Designing a minibinder against a Pyruvatibacter mobilis PAS domain

How can a small protein cover an oily surface while also satisfying the polar groups around it? That is the problem posed by this site on a PAS domain-containing protein from Pyruvatibacter mobilis, where hydrophobic side chains lie among histidines, tyrosines and exposed backbone. All structures and binding effects here are computed and would need experiments to confirm them.

Target: MPRPDMFFRRTKKTPDAPSAQPAEDDTPVYGNMRAAVEHHEAATHPDGRFLVDYHNRMLAEQGGIRRTDLPCRALSPIMPNLFMMAPVTPAAEDWEIRIVGQEIITRLGIDATGHRISEFLTPDQTAHHATIYRDVAAGRRLSITTGRIEGLDRDYVTVEFVHVPLLGPDGQSKWMMGGVFFGDLIRTLI

Starting binder, 66 residues: MKIYKVKSKDFNKEFEKAKKQIEKDFKKSLSKEEIEKAILKANANLLADFIGFIFSGIPASYFNKQ

A model of the two together, with the target as the first chain:
Amino acid sequence: MPRPDMFFRRTKKTPDAPSAQPAEDDTPVYGNMRAAVEHHEAATHPDGRFLVDYHNRMLAEQGGIRRTDLPCRALSPIMPNLFMMAPVTPAAEDWEIRIVGQEIITRLGIDATGHRISEFLTPDQTAHHATIYRDVAAGRRLSITTGRIEGLDRDYVTVEFVHVPLLGPDGQSKWMMGGVFFGDLIRTLI
Amino acid sequence: MKIYKVKSKDFNKEFEKAKKQIEKDFKKSLSKEEIEKAILKANANLLADFIGFIFSGIPASYFNKQ
Repeated sequence: MPRPDMFFRRTKKTPDAPSAQPAEDDTPVYGNMRAAVEHHEAATHPDGRFLVDYHNRMLAEQGGIRRTDLPCRALSPIMPNLFMMAPVTPAAEDWEIRIVGQEIITRLGIDATGHRISEFLTPDQTAHHATIYRDVAAGRRLSITTGRIEGLDRDYVTVEFVHVPLLGPDGQSKWMMGGVFFGDLIRTLI
Repeated sequence: MKIYKVKSKDFNKEFEKAKKQIEKDFKKSLSKEEIEKAILKANANLLADFIGFIFSGIPASYFNKQ
């Protein structure tokens, strides 16, 4: 397991003692990540649109994107924002993070490549996230969602997520490829 | 809950703030091992949320609130 010493937590209260008297700025740190629960019919970020178009073209030409197609020239401009997920077993109850693009590593602060989501998540959390990945990998739908990261000064960044089916290296495994596309910093000073 | 910028410079700044806060909250000097354990637990929870958000769009703790 990677050492997460590049991350830390602010909770409503530290473990035991009330050490300060803030008004009520105890909101857990992850509360500034607005979950991407809003599904869209179309991508709006230019790189998200590109990934959707690539997916649609590969679906028409060859039945979908194949792991063995990658890396490829067509996706080279957005590869830093892409990642792949592979099921650990055929039941796909756990997933391995594969081939994480450099922009994602930079934003996350660690390179999670090669780790399973269950190394970071509780069993219940793992099950919920695995369902998300299974649904995309099964080809039931292309997923386009939007979340946001909110800063301390009410600045925020919109993040567009595009998840597409990916055929694994053996031609049978159902993987998922995702794109994480960060919008411009929005300042709410006015 | 607040979100910090994910750039490495902002991350390091927030790391040092948490370390100072942990030592203040315990109201005494702590062993290196005790500090590392407290940081690891706090970072593990935060890391779980970022992992979920980055790879699913959904912070891991989102599902805790059904």

Every change is made in the binder, and each variant is compared with the parent, the best design so far.

We begin with F11Q, F53L and S56T. Binder F11 has no steady contact, F53 rests against target M33, I149, V159 and F161, and S56 hydrogen-bonds to target H129 and Y133. How would these changes affect engagement? Prediction: it weakens greatly, with no reliable pose. Leucine may underfill the ring's space, but any of the three could be responsible.

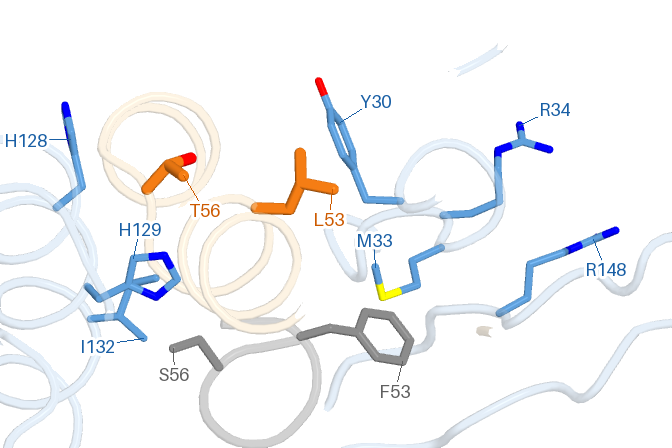
F53L and S56T on the parent's pose near target M33, H129 and I132, with old side chains gray, new ones orange and target residues blue. Only one of the repeated predictions is pictured each time, with dashes for its possible hydrogen bonds; some don't hold up in repeat predictions, and the text doesn't count them.

Should we prioritize D10L with I39M? Neither original residue, in the first and second helix respectively, holds a steady contact. Prediction: yes, binding rises. The pose shifts, L10 meets target I149, E150, G151 and L152, and binder K7 gains a backbone hydrogen bond to target G109. M39 makes no lasting contact, so leucine covering a hydrophobic patch is the likelier, though unisolated, cause. This variant becomes the parent.

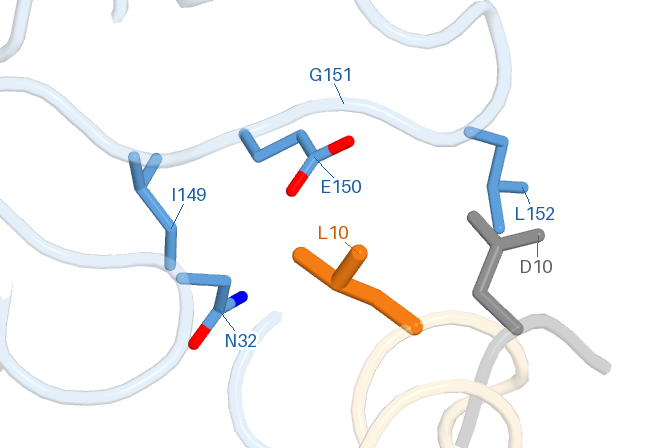
D10L beside target I149, E150, G151 and L152, with the old binder laid onto the new pose.

Binder E14 touches target N32 and sits near the like-charged E150, while F63 lies against target H128 and H129. After E14A and F63Y, does binding go down? Prediction: no, it stays about level. A14 loses contact and Y63 only grazes H128. Relief of repulsion may offset the lost packing. The parent stays.

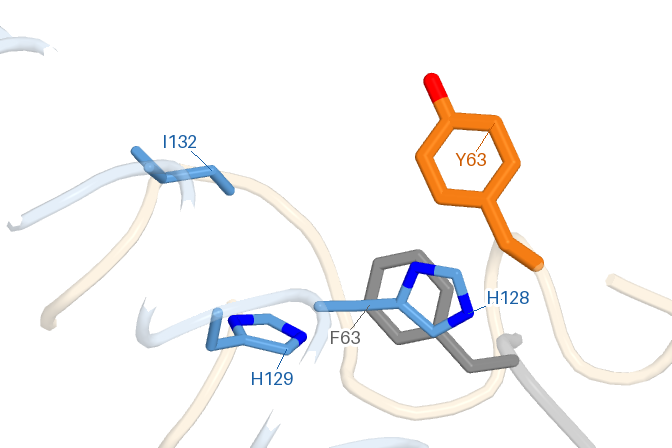
F63Y beside target H128, H129 and I132.

In the second helix, K41 has no steady partner, while F50 contacts target N32, M33 and L108. What would K41F and F50Q do to engagement? Prediction: they weaken it sharply, and no dependable pose emerges. Glutamine is probably a poor substitute for a ring between oily side chains, although K41F may contribute.

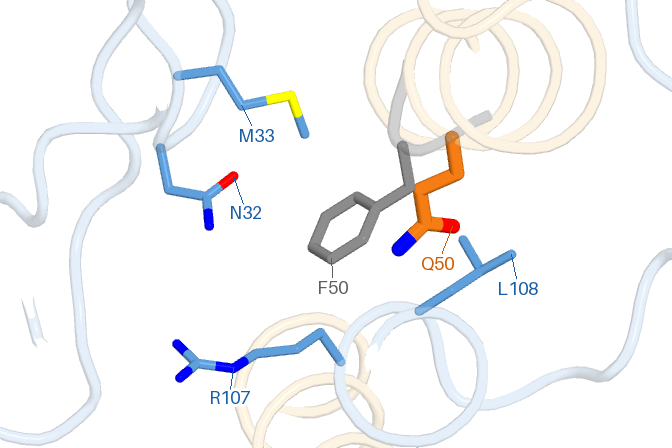
F50Q on the parent's pose, near target N32, M33, R107 and L108.

Are E14Q and Y62N worth prioritizing? E14 still borders target N32 and E150, and the binder's tail residue Y62 lies against target Y30, A35 and V37. Prediction: not particularly, as binding is about unchanged. In a shifted pose, Q14 brushes target E150 and L152, and N62 brushes A35. The tyrosine's packing seems dispensable. We keep the parent.

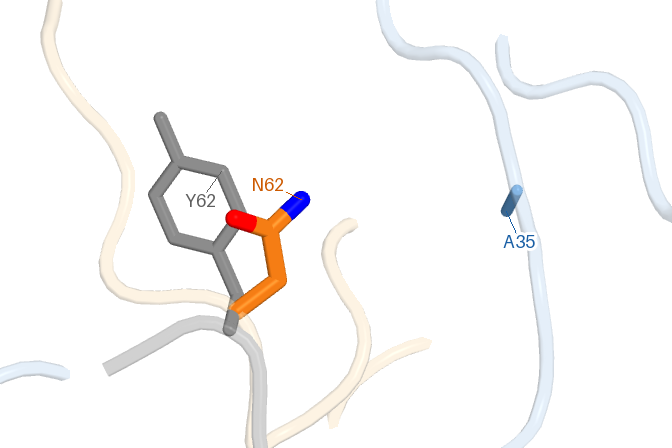
Y62N beside target A35, with the old binder laid onto the new pose.

Binder A18 has no steady contact, whereas F53 sits among target M33, G147, R148, I149, V159 and F161. Does binding fall with A18L and F53D? Prediction: yes, steeply, leaving no credible pose. Burying a carboxylate among mostly hydrophobic groups is probably costly. Both F53 replacements suggest that the ring matters, though neither comes alone.

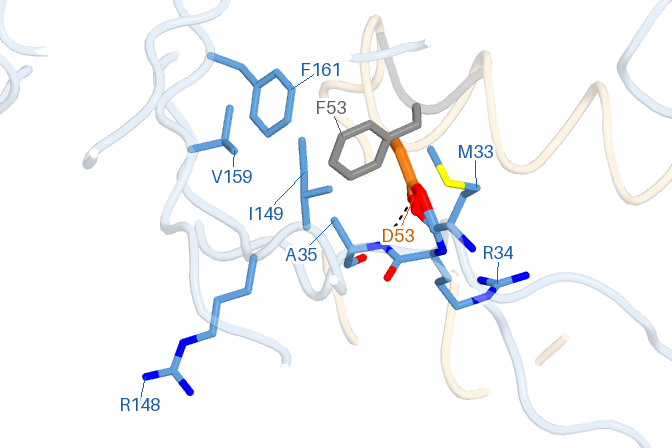
F53D among target M33, I149, V159 and F161.

How would A18G, D49L and I58M alter engagement? A18 has no regular partner, D49 touches target M33, and I58 touches target A36. Prediction: engagement weakens greatly, and the binder cannot be placed reliably. Glycine may loosen the first helix, or D49 may have a polar role, but these effects cannot be separated.

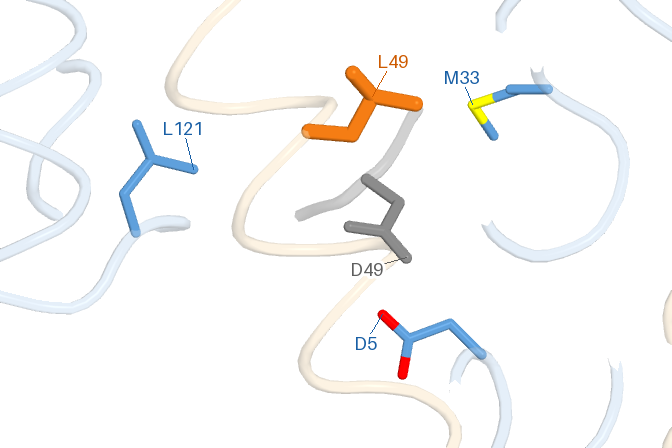
D49L on the parent's pose, near target D5, M33 and L121.

Binder K13 hydrogen-bonds to the backbone of target L152, E14 touches target N32, and I58 touches target A36. Should we make K13F, E14A and I58K a priority? Prediction: no, binding falls sharply, without a trustworthy pose. Since E14A is tolerated in an earlier variant, suspicion falls on losing the lysine's hydrogen bond or placing a charge at position 58.

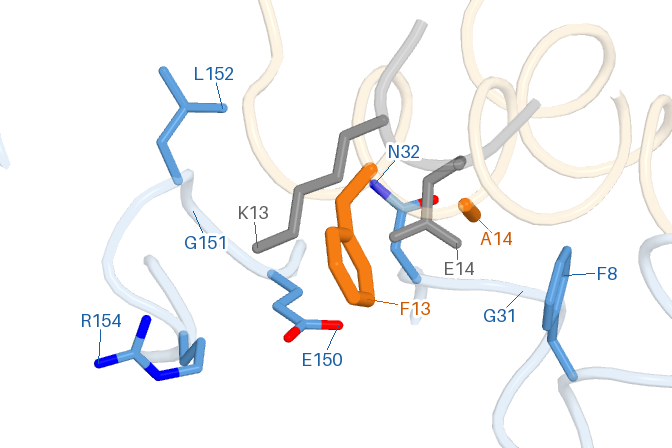
K13F and E14A on the parent's pose, near target N32, E150 and L152.

Binder K7, in the opening loop, pairs its backbone with that of target G109. Does K7A lower binding? Prediction: no, it remains about level. The pose shifts but the hydrogen bond survives, presumably because it needs no particular side chain. The parent stays.

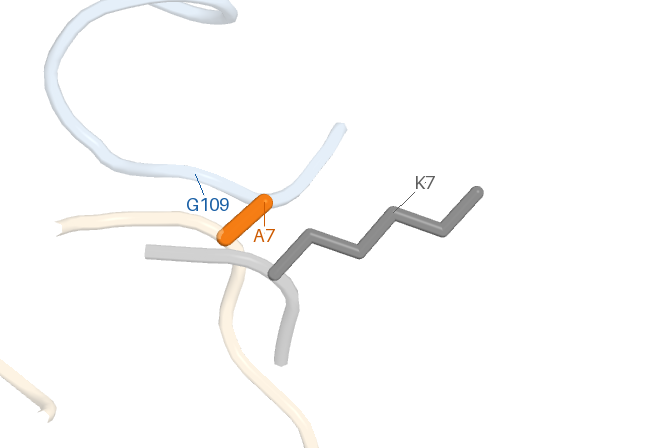
K7A beside target G109.

How would Y62D, replacing the ring that rests on target Y30, A35 and V37, affect engagement? Prediction: it strengthens it. D62 only skims target H128, but the pose shifts, bringing binder L46 against target N32, I54 against V180 and F63 against Q125. The asparagine variant shows no such benefit, so the negative charge may matter beyond removal of the ring. This is the new parent.

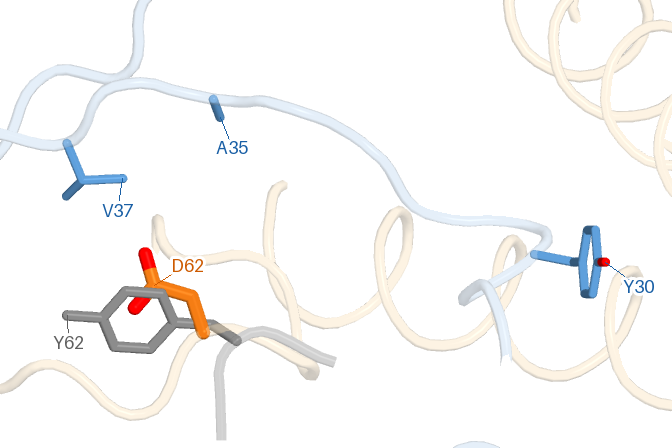
Y62D with target Y30, A35 and V37.

Should we favor E14L, F26L and N43R? Binder E14 now just grazes target N32, F26 rests on target Y30, and N43 has no steady contact. Prediction: yes, binding rises. L14 reaches target M33, L26 keeps Y30, binder D25 joins it there, and R43 finds no lasting partner. Leucine may supply hydrophobic contact that alanine and glutamine at position 14 cannot, though no change is isolated. All three are carried forward.

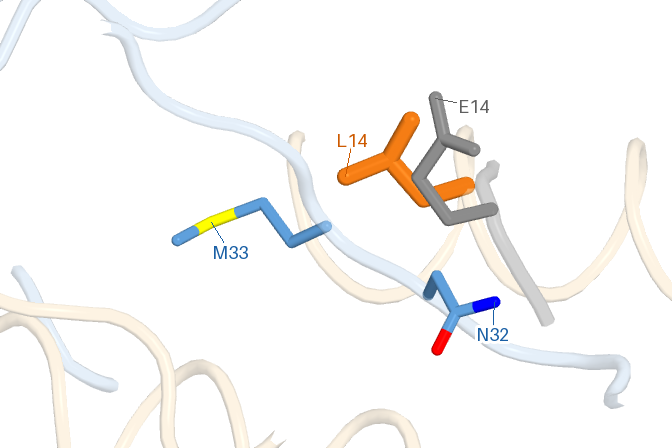
E14L beside target N32 and M33.

Binder K9 lightly touches target L189, and D62 lightly touches target A35 and H128. Does binding drop after K9A and D62T? Prediction: yes, it drops. Neither new residue holds a contact, and binder L14 and L46 lose target M33. This fits a preference for aspartate at 62, though K9A could share the blame.

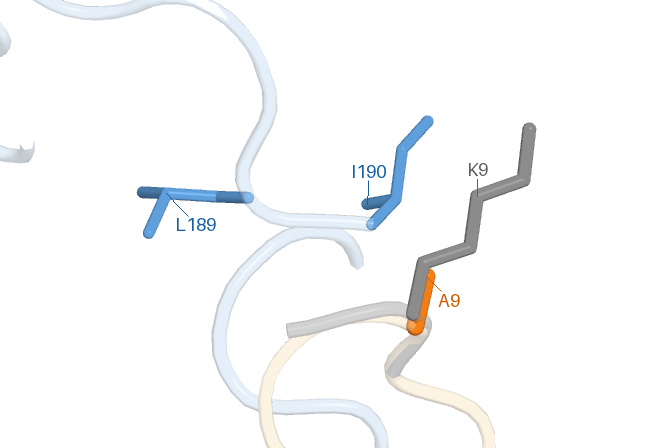
K9A near target L189 and I190.

What happens to engagement with I22L and I54L? Binder I22 contacts target Y30, and I54 contacts target V180 and F182. Prediction: it weakens. The pose shifts, L22 leaves Y30, and L54 lies against target I104 and L108 instead. Leucine and isoleucine are equal in size, so branching probably matters at one or both positions.

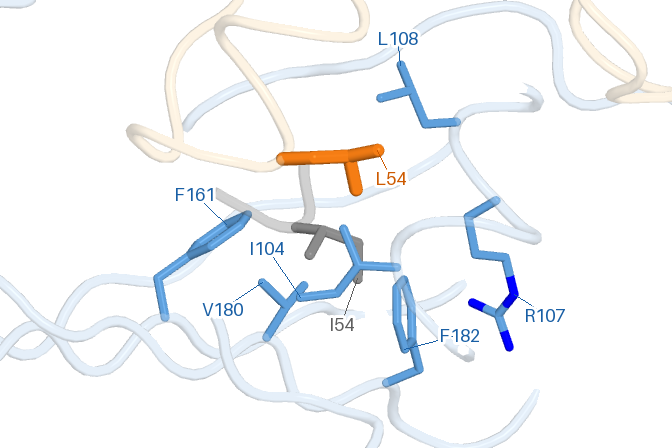
I54L among target I104, L108, V180 and F182.

Do K5M and L26I deserve priority? Binder K5 skims target G109 and I110, while L26 leans on target Y30. Prediction: no, binding falls. M5 keeps the same light contacts, but I26 loses Y30, and binder A60 loses its backbone hydrogen bond to target Q125. Isoleucine, branched close to the backbone, may reach the tyrosine less well than leucine or phenylalanine.

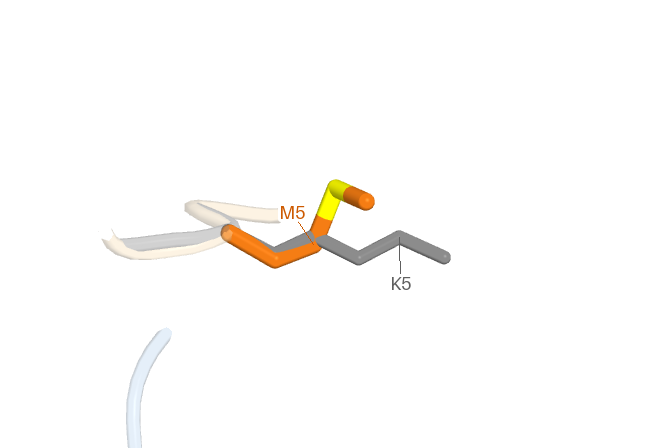
K5M, with no target residue close enough to draw.

Binder A42, in the second helix, also touches target Y30. Does A42L bring binding down? Prediction: yes, by a large margin. L42 still touches Y30, but binder L26 loses it, and the hydrogen bonds from binder N45 and L46 to the backbone of target Y30 and G31 disappear. The extra bulk probably pushes this target loop away, and gains elsewhere do not compensate.

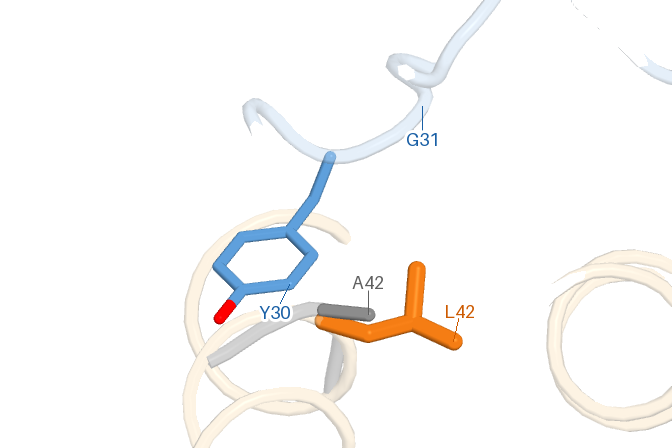
A42L beside target Y30 and G31, with the old binder laid onto the new pose.

How would S8E and F55Y affect engagement? Binder S8 brushes target R107, L108 and G109, while F55 nestles among target F83, M85, I97, V100, I104, L108 and A112. Prediction: it weakens greatly. The pose shifts and E8 holds no contact. Y55 loses M85, I104 and L108, despite gaining a backbone hydrogen bond to target H163. A hydroxyl probably suits this oily pocket poorly, although S8E may also hurt.

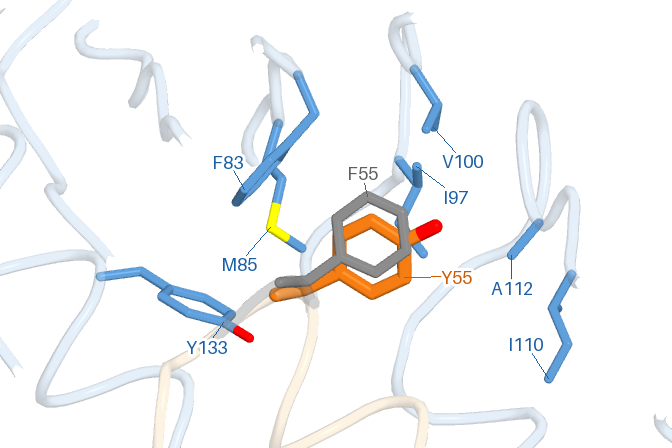
F55Y among target F83, M85, I97, V100 and A112.

Should we prioritize L10I, A48N and S56T? Binder L10 contacts target I149 and L152, A48 grazes target F120, L121 and Q125, and S56 hydrogen-bonds to target H129 and Y133. Prediction: no, binding falls. T56 keeps those bonds, and N48 adds bonds to Q125 and the F120 backbone. However, I10 trades its patch for target L189, and binder L47, I51 and A60 lose contacts with target F120 or L121. The lost hydrophobic packing may outweigh the polar gains.

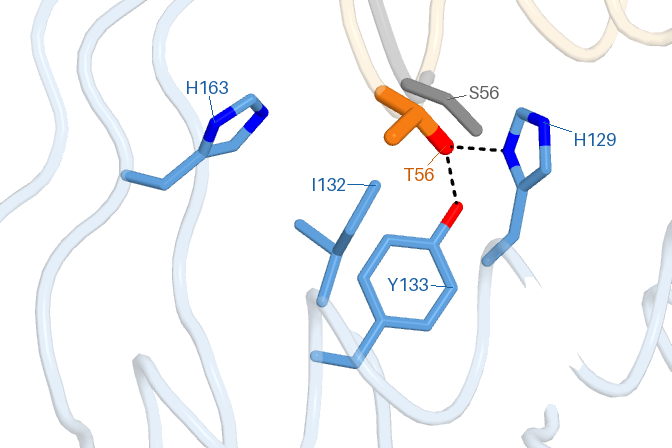
S56T beside target H129, I132, Y133 and H163.

The best design overall carries D10L, E14L, F26L, I39M, N43R and Y62D. It is predicted to bind far better than the starting design, with a confidently modelled interface.

Final binder: MKIYKVKSKLFNKLFEKAKKQIEKDLKKSLSKEEIEKAMLKARANLLADFIGFIFSGIPASDFNKQ

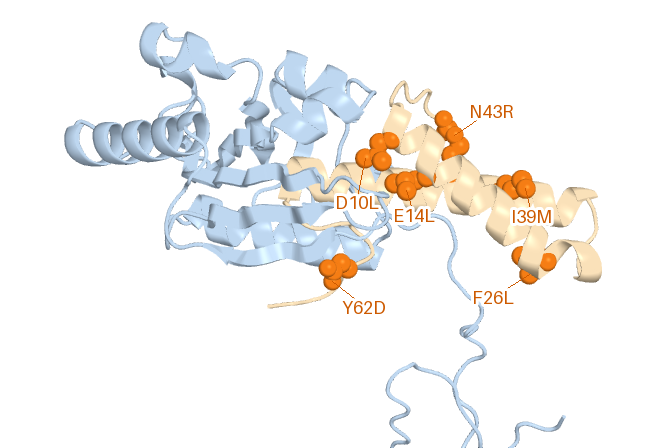
The final complex, with the target pale blue, the binder pale orange and side chains that differ from the start as orange spheres.

What does this target want? The predictions favor a hydrophobic second helix, with binder F50 against target M33 and L108, F53 against I149, V159 and F161, I54 against V180 and F182, and F55 in the pocket around F83 and I97. They favor leucines at binder positions 10 and 14, covering target I149, L152 and M33, and a snug fit around target Y30 from binder I22, L26 and a small A42.

At the polar edges, the favored design offers a small hydroxyl at 56 to target H129 and Y133, pairs backbone with target G31 and G109, and carries aspartate at 62. The predictions argue against bulk at 42, polar groups in place of the core phenylalanines, and treating leucine and isoleucine as interchangeable. The evidence is clearest at 42 and 62, where changes with an effect are tested alone.